# Side-chain preferences at a nanobody interface with PhzA

The surface covered by the nanobody on phenazine biosynthesis protein PhzA, from *Pseudomonas fluorescens*, comprised one face of a helix and the strand beside it, both largely hydrophobic. A polar, acidic loop bordered this patch, as did a second loop bearing a tyrosine.

Target sequence: MPGSLSSGGFNDHLELRRKNRATVDQYMRTNGEDRLRRHELFTPDGSGGSWNTETGEPLVFKGHAKLAALGVWLHQCFPDWQWHNVRVFETDNPNHFWVESDGRGTTRVPGYPEGYCENHYIHSFELDNGKITQNREFMNPFEQLRALGIPVPKIKREGIPAS

Starting nanobody: EVQLVESGGRLVRTGGSLRLSCAASGFTFSSYSMGWFRQAPGKEREVVAAIDRREDTTWHADFVKGRFTISRDNAKNTVYLQMNSLKPEDTAVYYCAATRLILATDPLLYDYWGQGTQVTVSS

Predicted starting complex, target first:
């Protein structure tokens, strides 16, 4: 099944690509309270999640009900979250997009001191006719730990060549 | 196979104490946050307390604060709920649940659930 470029001409994909791009753009404009309805950008069985976990296993939420609940938790924990410096990269596949961005906001995670997080993100989007089927988030977890006041051990990098 | 098995629910008098236990298997217990939820007949399931994978970070609902204490023993793969000063309104089925999110309170964010244990508090 197609998760790759079809054999059609480039013009056959222009409208699909524009439709999918509009959804990616809208996702990256979901700041603050906008995340409470972000699940509506997904297909009914679509999933979103983080690939940077302490277990090594992706943390994935599938379906509108779970994604909506996640949106509430994220807004509670990061009440003023904002995406910045968003750069959208289209791929040869009109259903696949990559996004580089920065994210910033106050952290109010229950049981942890209030803090501030400033981090760098990559998001991968797979779409179906203007709705997200899968979103994968990649970021530096050490910056999140620091924002929560969790000690991050120093990593010795002696002997690593400079670029 | 993931399993969460609650135990310790029984009939107690108002003002009494009870300790619930939840034995976990089939997943890396120390990588999960745990929660206790309760559901009375005709009511929605509600969070009672949550504990992070680190034993020193906990959250308790206001309606149980000072009366209930969540704890965990990662060596025994067990989470506990110590329930003191019980009231008739604490009557419910109590469930333990596991999530990878820090101190989540919405049941939909929990991956694994036990079958529940009944707590009944009489006048």
């Amino acid at each position: 099944m197609p998760g790759s470029l079809s054999s059609g001409g480039f013009n056959d994909h222009l409208e699909l690509r524009r439709k999918n791009r509009a959804t990616v753009d809208q996702y990256m404009r979901t700041n603050g309270e906008d995340r409470l309805r972000r699940h509506e950008l997904f297909t009914p069985d679509g999933s979103g999640g983080s690939w940077n976990t302490e277990t090594g296993e992706p943390l994935v939420f599938k379906g509108h009900a779970k994604l909506a609940a996640l949106g509430v938790w994220l807004h509670q924990c990061f009440p003023d979250w904002q995406w910045h410096n968003v750069r959208v990269f289209e791929t040869d596949n009109p259903n696949h997009f990559w996004v580089e961005s920065d994210g910033r906001g106050t952290t109010r995670v229950p049981g942890y001191p209030e803090g501030y997080c400033e981090n760098h993100y990559i998001h991968s989007f797979e779409l179906d006719n203007g709705k997200i089927t899968q979103n994968r988030e990649f970021m530096n977890p050490f910056e999140q730990l620091r924002a929560l006041g969790i000690p991050v051990p120093k990593i010795k990098r002696e002997g690593i060549p400079a670029s | 196979e993931v399993q969460l098995v609650e135990s310790g629910g029984r009939l107690v008098r108002t003002g009494g104490s009870l300790r619930l236990s939840c034995a976990a298997s089939g997943f890396t217990f120390s990588s999960y946050s745990m929660g206790w939820f309760r559901q009375a007949p005709g009511k929605e399931r509600e969070v009672v307390a949550a504990i992070d994978r680190r034993e020193d970070t906990t959250w308790h609902a206001d309606f149980v604060k000072g009366r209930f204490t969540i704890s965990r023993d990662n060596a025994k793969n067990t989470v506990y709920l110590q329930m003191n000063s019980l009231k008739p309104e604490d009557t419910a089925v109590y469930y333990c649940a596991a999530t990878r999110l820090i101190l989540a309170t919405d049941p939909l964010l929990y991956d694994y659930w036990g079958q529940g244990t009944q707590v009944t508090v009489s006048s």

All structures and binding outcomes described here were computed, and none was measured. Residues were numbered sequentially along each chain, without an antibody numbering scheme. In each round, mutations were made in the parent, meaning the best design up to that point, and the variant was compared with it. Mutations always refer to the binder.

## The central patch and its flanking loops

In round 1, T57V/T105I was predicted to bind far worse than the starting design. Binder T57, in CDR2, had rested against target G111, while T105, in CDR3, had no consistent partner. Each mutation replaced a hydroxyl-bearing side chain with a purely hydrophobic one. The variant could not be placed reliably on the target, and the effects of the two mutations could not be separated.

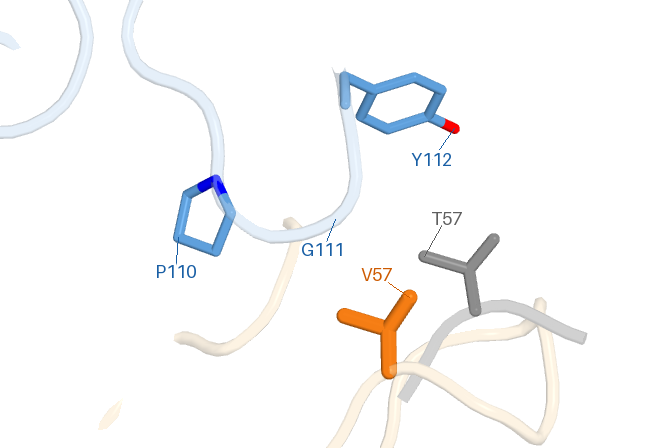
T57V beside target P110, G111 and Y112, with the old side chain in gray, the new one in orange and target residues in blue. Each close-up shows one of several predicted models, with close polar atoms joined by dashes; the text goes by what most predictions agree on, which may be fewer bonds.

Round 2 tested L101V, which left predicted binding about the same. Like leucine, the shorter valine lay against the aromatic rings of target F61 and W73. Binder R100 lost its hydrogen bonds to the target backbone, while binder D52 gained packing against target Y112 and binder L108 formed a backbone hydrogen bond to target K66. Either aliphatic side chain appeared adequate, and the parent was retained.

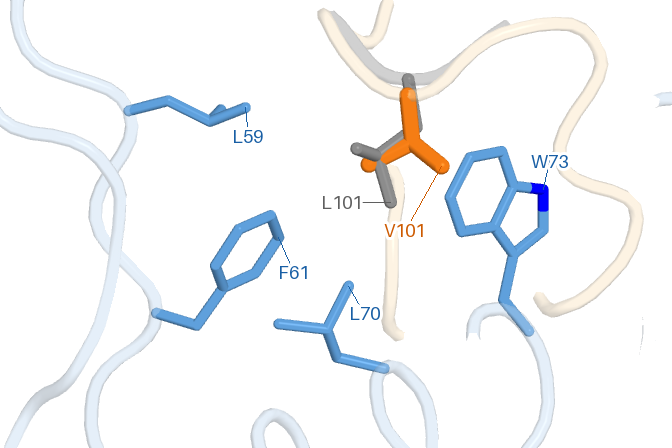
L101V among target L59, F61, L70 and W73.

L109T, in round 3, gave a far poorer predicted binder. The leucine had spanned strand and helix, touching target F61, A69, L70 and W73, and with threonine no dependable binding mode emerged. A short, polar side chain was probably unable to cover this hydrophobic surface.

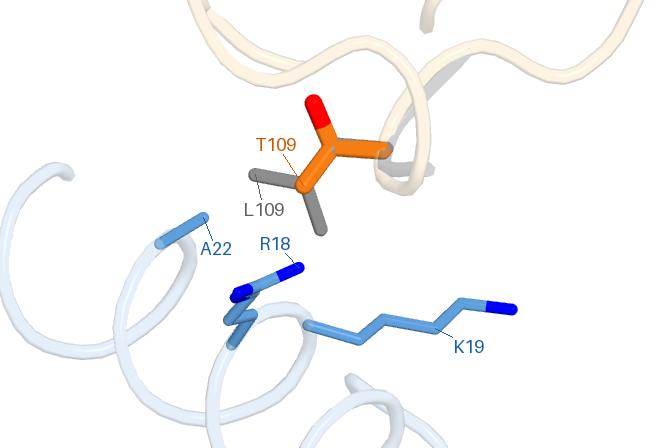
L109T, with the old binder superimposed on the new pose near target R18, K19 and A22.

The round 4 variant, R100I/L109I, was also predicted to bind far worse. Binder R100 had hydrogen-bonded to target T55 and the backbone of E57 and P58, while lying against L59. An isoleucine side chain cannot donate such bonds, and at binder position 109 it branches closer to the backbone than leucine does. Either change might have explained why the modelled complex became uncertain.

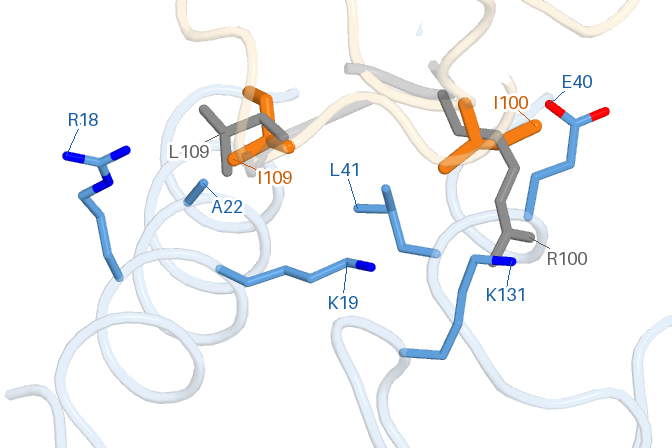
R100I/L109I, with the old binder overlaid on the new pose near target R18, K19, A22, E40, L41 and K131.

Round 5 combined R53S/L108E and produced a much poorer predicted binder. In the parent, binder R53 formed a salt bridge with target E54, and binder L108 covered target A65 and A69 on the helix. The variant had no well-defined placement. Making the binder more negative near an acidic loop may have been unfavorable, but neither mutation could be blamed individually.

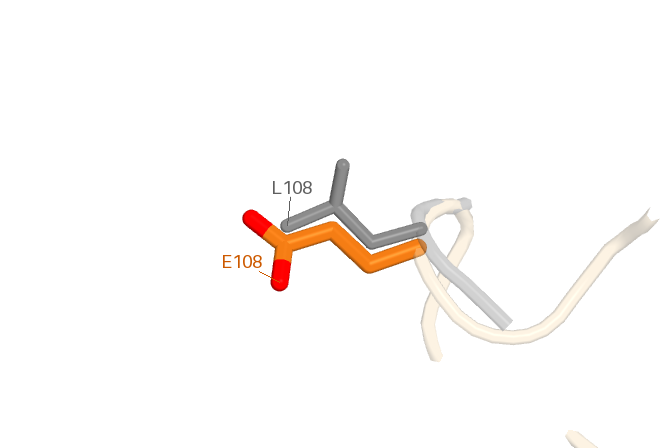
L108E, with the old binder laid over the new pose and no target residue near enough to draw.

R53N alone, in round 6, was predicted to bind worse. Asparagine found no lasting contact in place of the salt bridge to target E54. Binder R100 paired with that glutamate instead and gave up its bonds to the backbone of target E57 and P58, while binder L108 lost contact with target A69. The cost may have reflected this rearrangement as much as the missing charge.

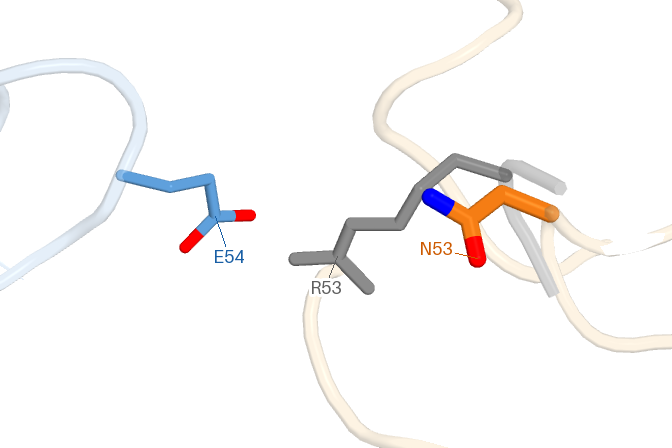
R53N beside target E54.

In round 7, R100F made the nanobody a far poorer predicted binder. With phenylalanine replacing the arginine that had bonded to the acidic loop, no reliable complex was obtained. This single mutation suggested that hydrophobic bulk could not substitute for the charge and hydrogen-bond donors of the guanidinium group.

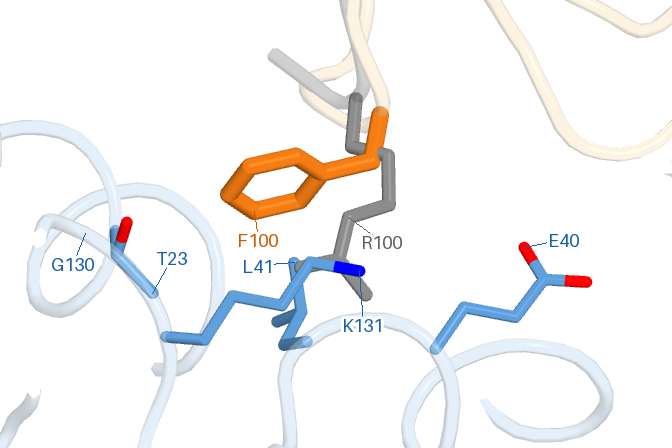
R100F, with the old binder superimposed on the new pose near target T23, E40, L41, G130 and K131.

R54K/A104L followed in round 8 and was predicted to bind far worse. Binder R54 had only grazed target I150, as binder A104 had target W73, yet the variant could not be positioned with confidence. Such slight contacts did not explain the result, although leucine may have needed more room than was available.

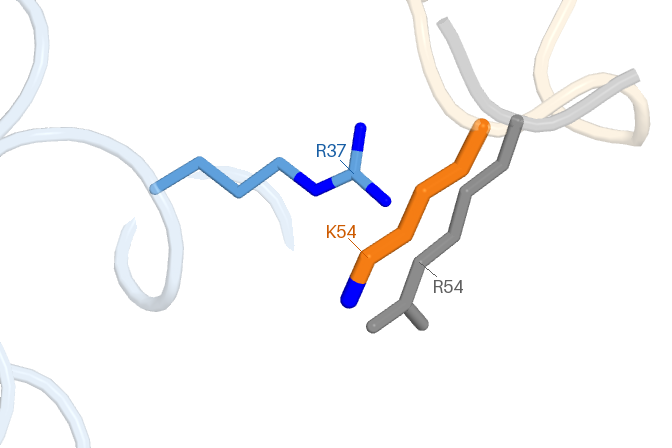
R54K, with the old binder overlaid on the new pose near target R37.

## Around the tryptophan of the target helix

Round 9 introduced S31Q/D106V, with little change in predicted binding. Binder Q31 settled against target T55, which serine had only brushed, and binder V106 added target W73 to the A69 contact made by aspartate. Binder R54 gained a salt bridge to target E54, but binder I102 lost its backbone hydrogen bond to target W73 and its contact with V109. Gains and losses apparently balanced, and the starting design remained the parent.

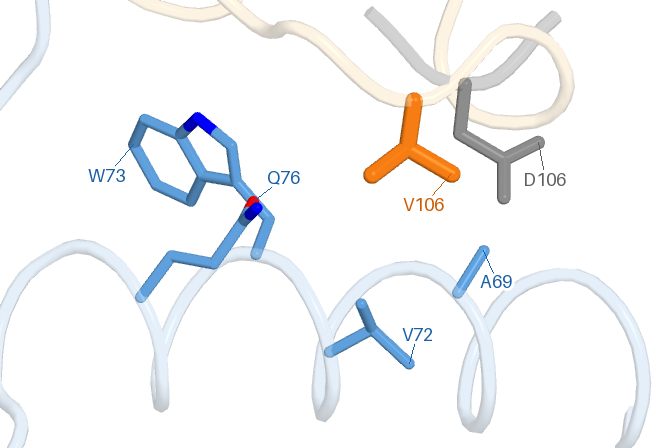
D106V beside target A69, V72, W73 and Q76.

I102F, in round 10, yielded a poorer predicted binder. Phenylalanine kept the contacts of isoleucine with target V109 and Y112 and also reached L148, but the backbone hydrogen bond to target W73 passed from binder residue 102 to L103. The larger ring may have displaced CDR3, at a cost that extra contact did not repay.

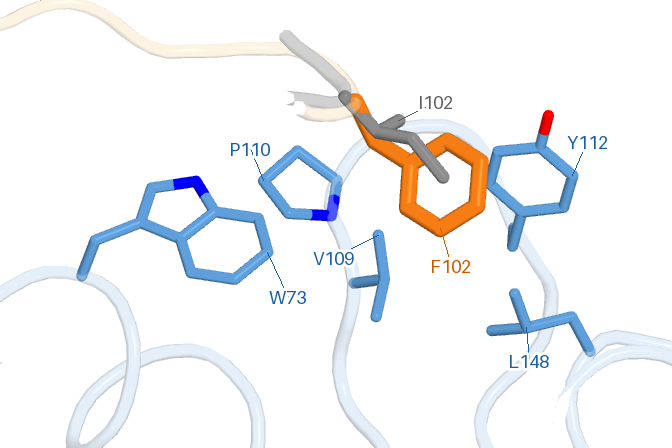
I102F among target W73, V109, P110, Y112 and L148.

I102P, in round 11, was predicted to bind better and became the parent. Proline preserved the backbone hydrogen bond to target W73 and the contact with V109, and it leaned against W73 instead of Y112. Its compact ring restricts backbone rotation, which plausibly held CDR3 in a shape suited to the tryptophan.

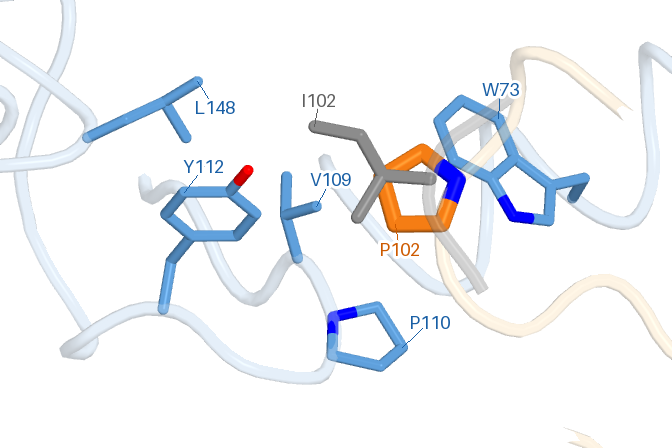
I102P among target W73, V109, P110, Y112 and L148.

## The target loops facing CDR2 and CDR3

In round 12, D52V/R100H was predicted to bind far worse than the new parent. Binder D52 had lightly touched target P110 and Y112, whereas valine lay against G111. Binder H100 retained the contact with target L59 but none of the hydrogen bonds made by arginine, and binder L109 lost target W73. The missing bonds offered an explanation consistent with R100F, although D52V may have contributed.

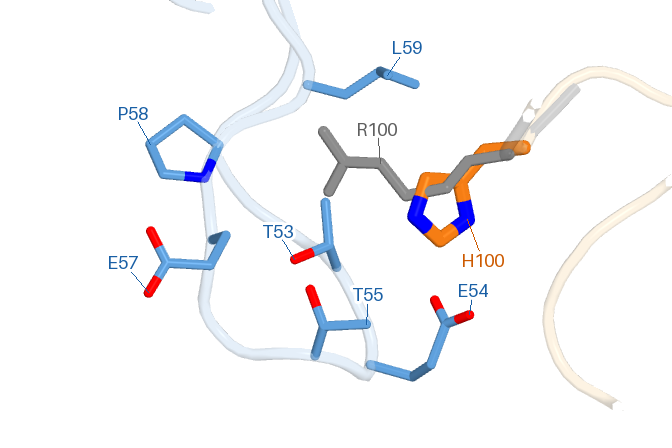
R100H beside target T53, E54, T55, E57, P58 and L59.

Round 13 paired R53S/L103M and gave a better predicted binder, so both mutations were carried forward. Serine gave up the salt bridge to target E54 and the hydrogen bond to Y112 that arginine had made. Where leucine had met only target P110, the flexible methionine extended across V109, P110 and Y112. Binder T57 also gained contact with target Y112, and binder R100 with target E57. Broader packing may have outweighed the lost polar bonds, but neither mutation was tested alone.

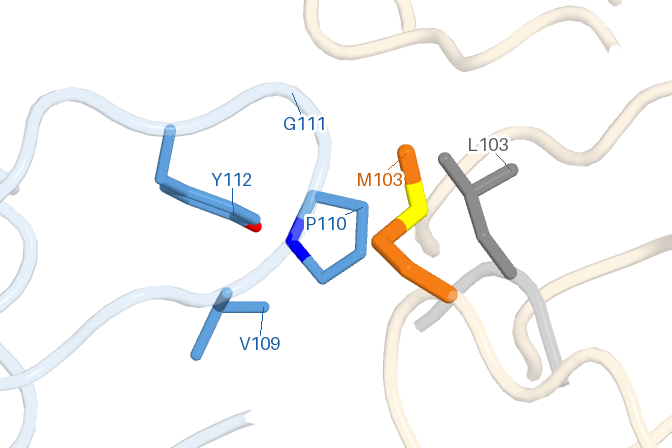
L103M against target V109, P110, G111 and Y112.

With D52N, in round 14, predicted binding was essentially unchanged, and the parent was kept. Aspartate had hydrogen-bonded to target Y112, whereas asparagine only skimmed G111 and Y112. New hydrogen bonds, from binder S31 to target E54 and from binder T57 to the backbone of target G111, may have compensated.

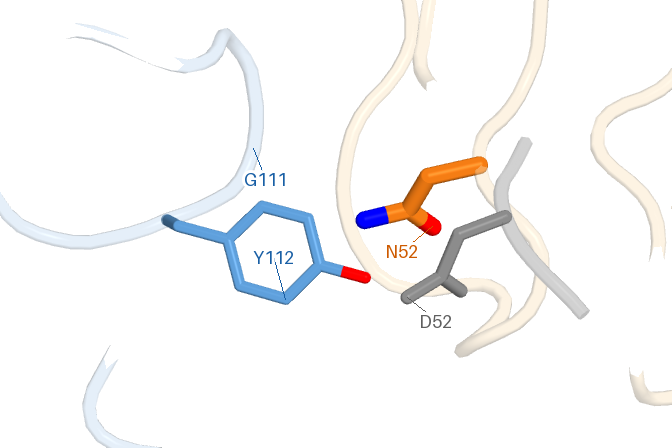
D52N beside target G111 and Y112.

P102I/T105I, in round 15, was a far poorer predicted binder. The restored I102 kept the backbone hydrogen bond to target W73 but lay against Y112 instead of the tryptophan. Binder I105 made only glancing contact with target Q76, where threonine had no steady partner, and binder D106 lost target A69. The outcome agreed with a preference for proline, although T105I, also present in round 1, could have shared responsibility.

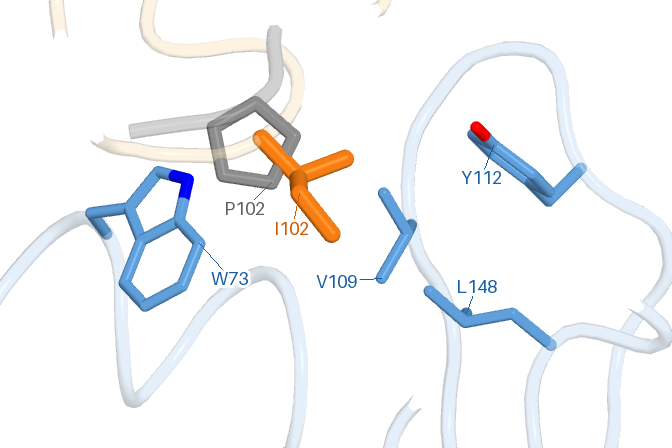
P102I among target W73, V109, Y112 and L148.

Round 16 tested T57V alone, which was predicted to bind slightly better and was adopted. Valine touched target G111 and Y112 just as threonine had, so the contacts did not explain the gain. A methyl group may have suited this surface a little better than a hydroxyl. The result pointed toward T105I as the liability in round 1, though the parents differed.

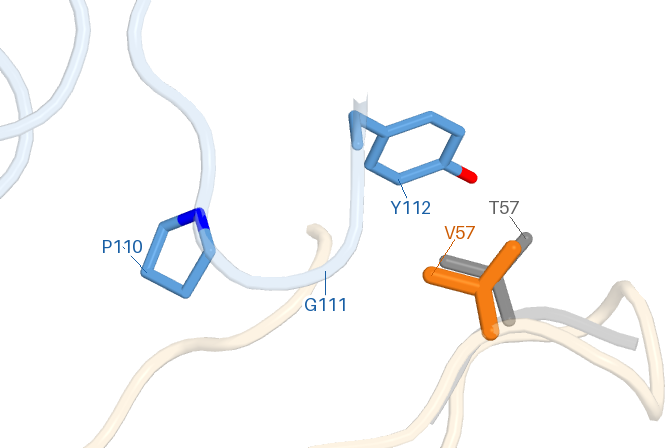
T57V against target P110, G111 and Y112.

## The edge of the target helix

In round 17, P107E/L108E was predicted to bind about as well as the parent and was not carried forward. Binder position 107 had no stable contact before or after. Binder E108 maintained the contacts of leucine with target A65 and A69, adding packing and a backbone hydrogen bond with K66. Elsewhere, binder R100 gained a salt bridge to target E57, and binder D106 lost target A69. Glutamate, part of the unfavorable pair in round 5, was thus tolerated in this setting, perhaps helped by the nearby lysine.

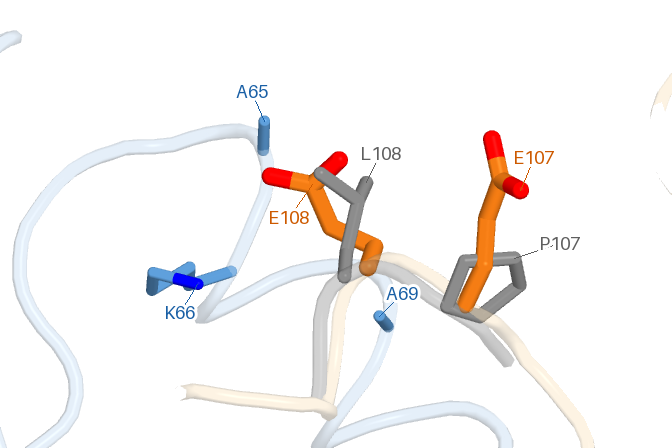
P107E/L108E near target A65, K66 and A69.

V57L/L108F, in round 18, was predicted to bind far worse. Binder L57 kept target G111 but lost Y112, and binder D52 also lost its hydrogen bond and packing with that tyrosine. Binder F108 stayed on target A65 but shifted from A69 to K66, where it formed a backbone hydrogen bond. Either enlarged side chain may have disturbed the seating of the nanobody, and the parent was retained.

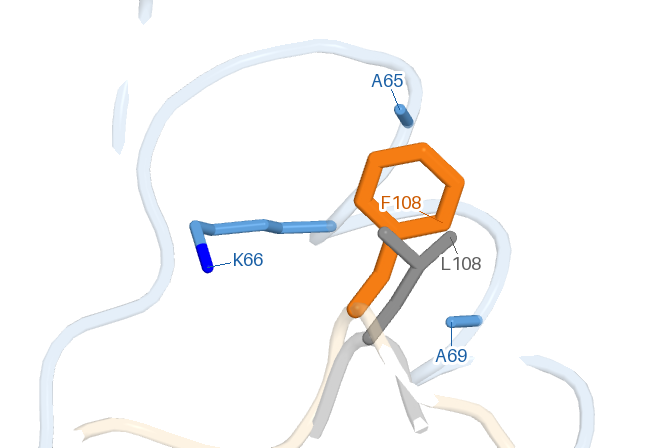
L108F beside target A65, K66 and A69.

## The interface as a whole

The best design was that of round 16, which carried R53S/T57V/I102P/L103M and was predicted to bind far better than the starting nanobody.

Final sequence: EVQLVESGGRLVRTGGSLRLSCAASGFTFSSYSMGWFRQAPGKEREVVAAIDSREDVTWHADFVKGRFTISRDNAKNTVYLQMNSLKPEDTAVYYCAATRLPMATDPLLYDYWGQGTQVTVSS

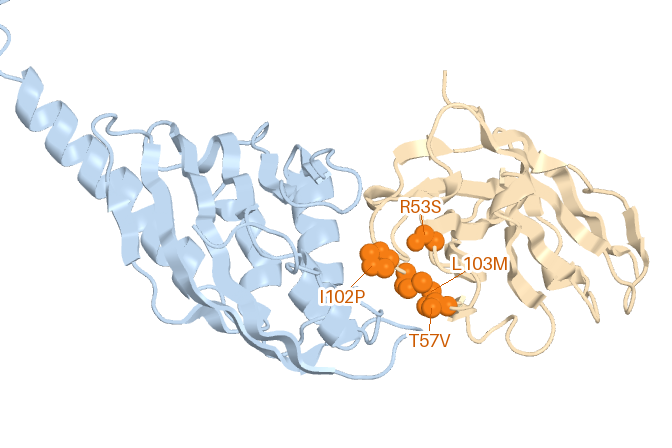
The final complex, with the target in pale blue, the binder in pale orange and side chains that differ from the start as orange spheres.

CDR3 carried most of this confidently modelled interface. The predictions favored arginine at binder position 100, where it hydrogen-bonded to target T53, T55 and the backbone of E57 and P58. They favored leucine at binder position 109, across target F61, A69, L70 and W73, supported by leucine or valine at binder position 101. At binder position 102, proline against target W73 was preferred to isoleucine, and isoleucine to phenylalanine.

Along the target loop from V109 to Y112, the predictions favored binder M103, introduced together with S53, and slightly favored a compact valine at position 57. Binder position 52 accepted aspartate or asparagine, and positions 106 to 108 tolerated some changes of charge.

The clearest changes to avoid were removing the hydrogen-bonding side chain of binder R100, putting a small polar residue at 109 or an aromatic ring at 102, and introducing R53N alone. T105I, R54K/A104L and added bulk at binder positions 57 and 108 were also disfavored, although that evidence came only from paired mutations.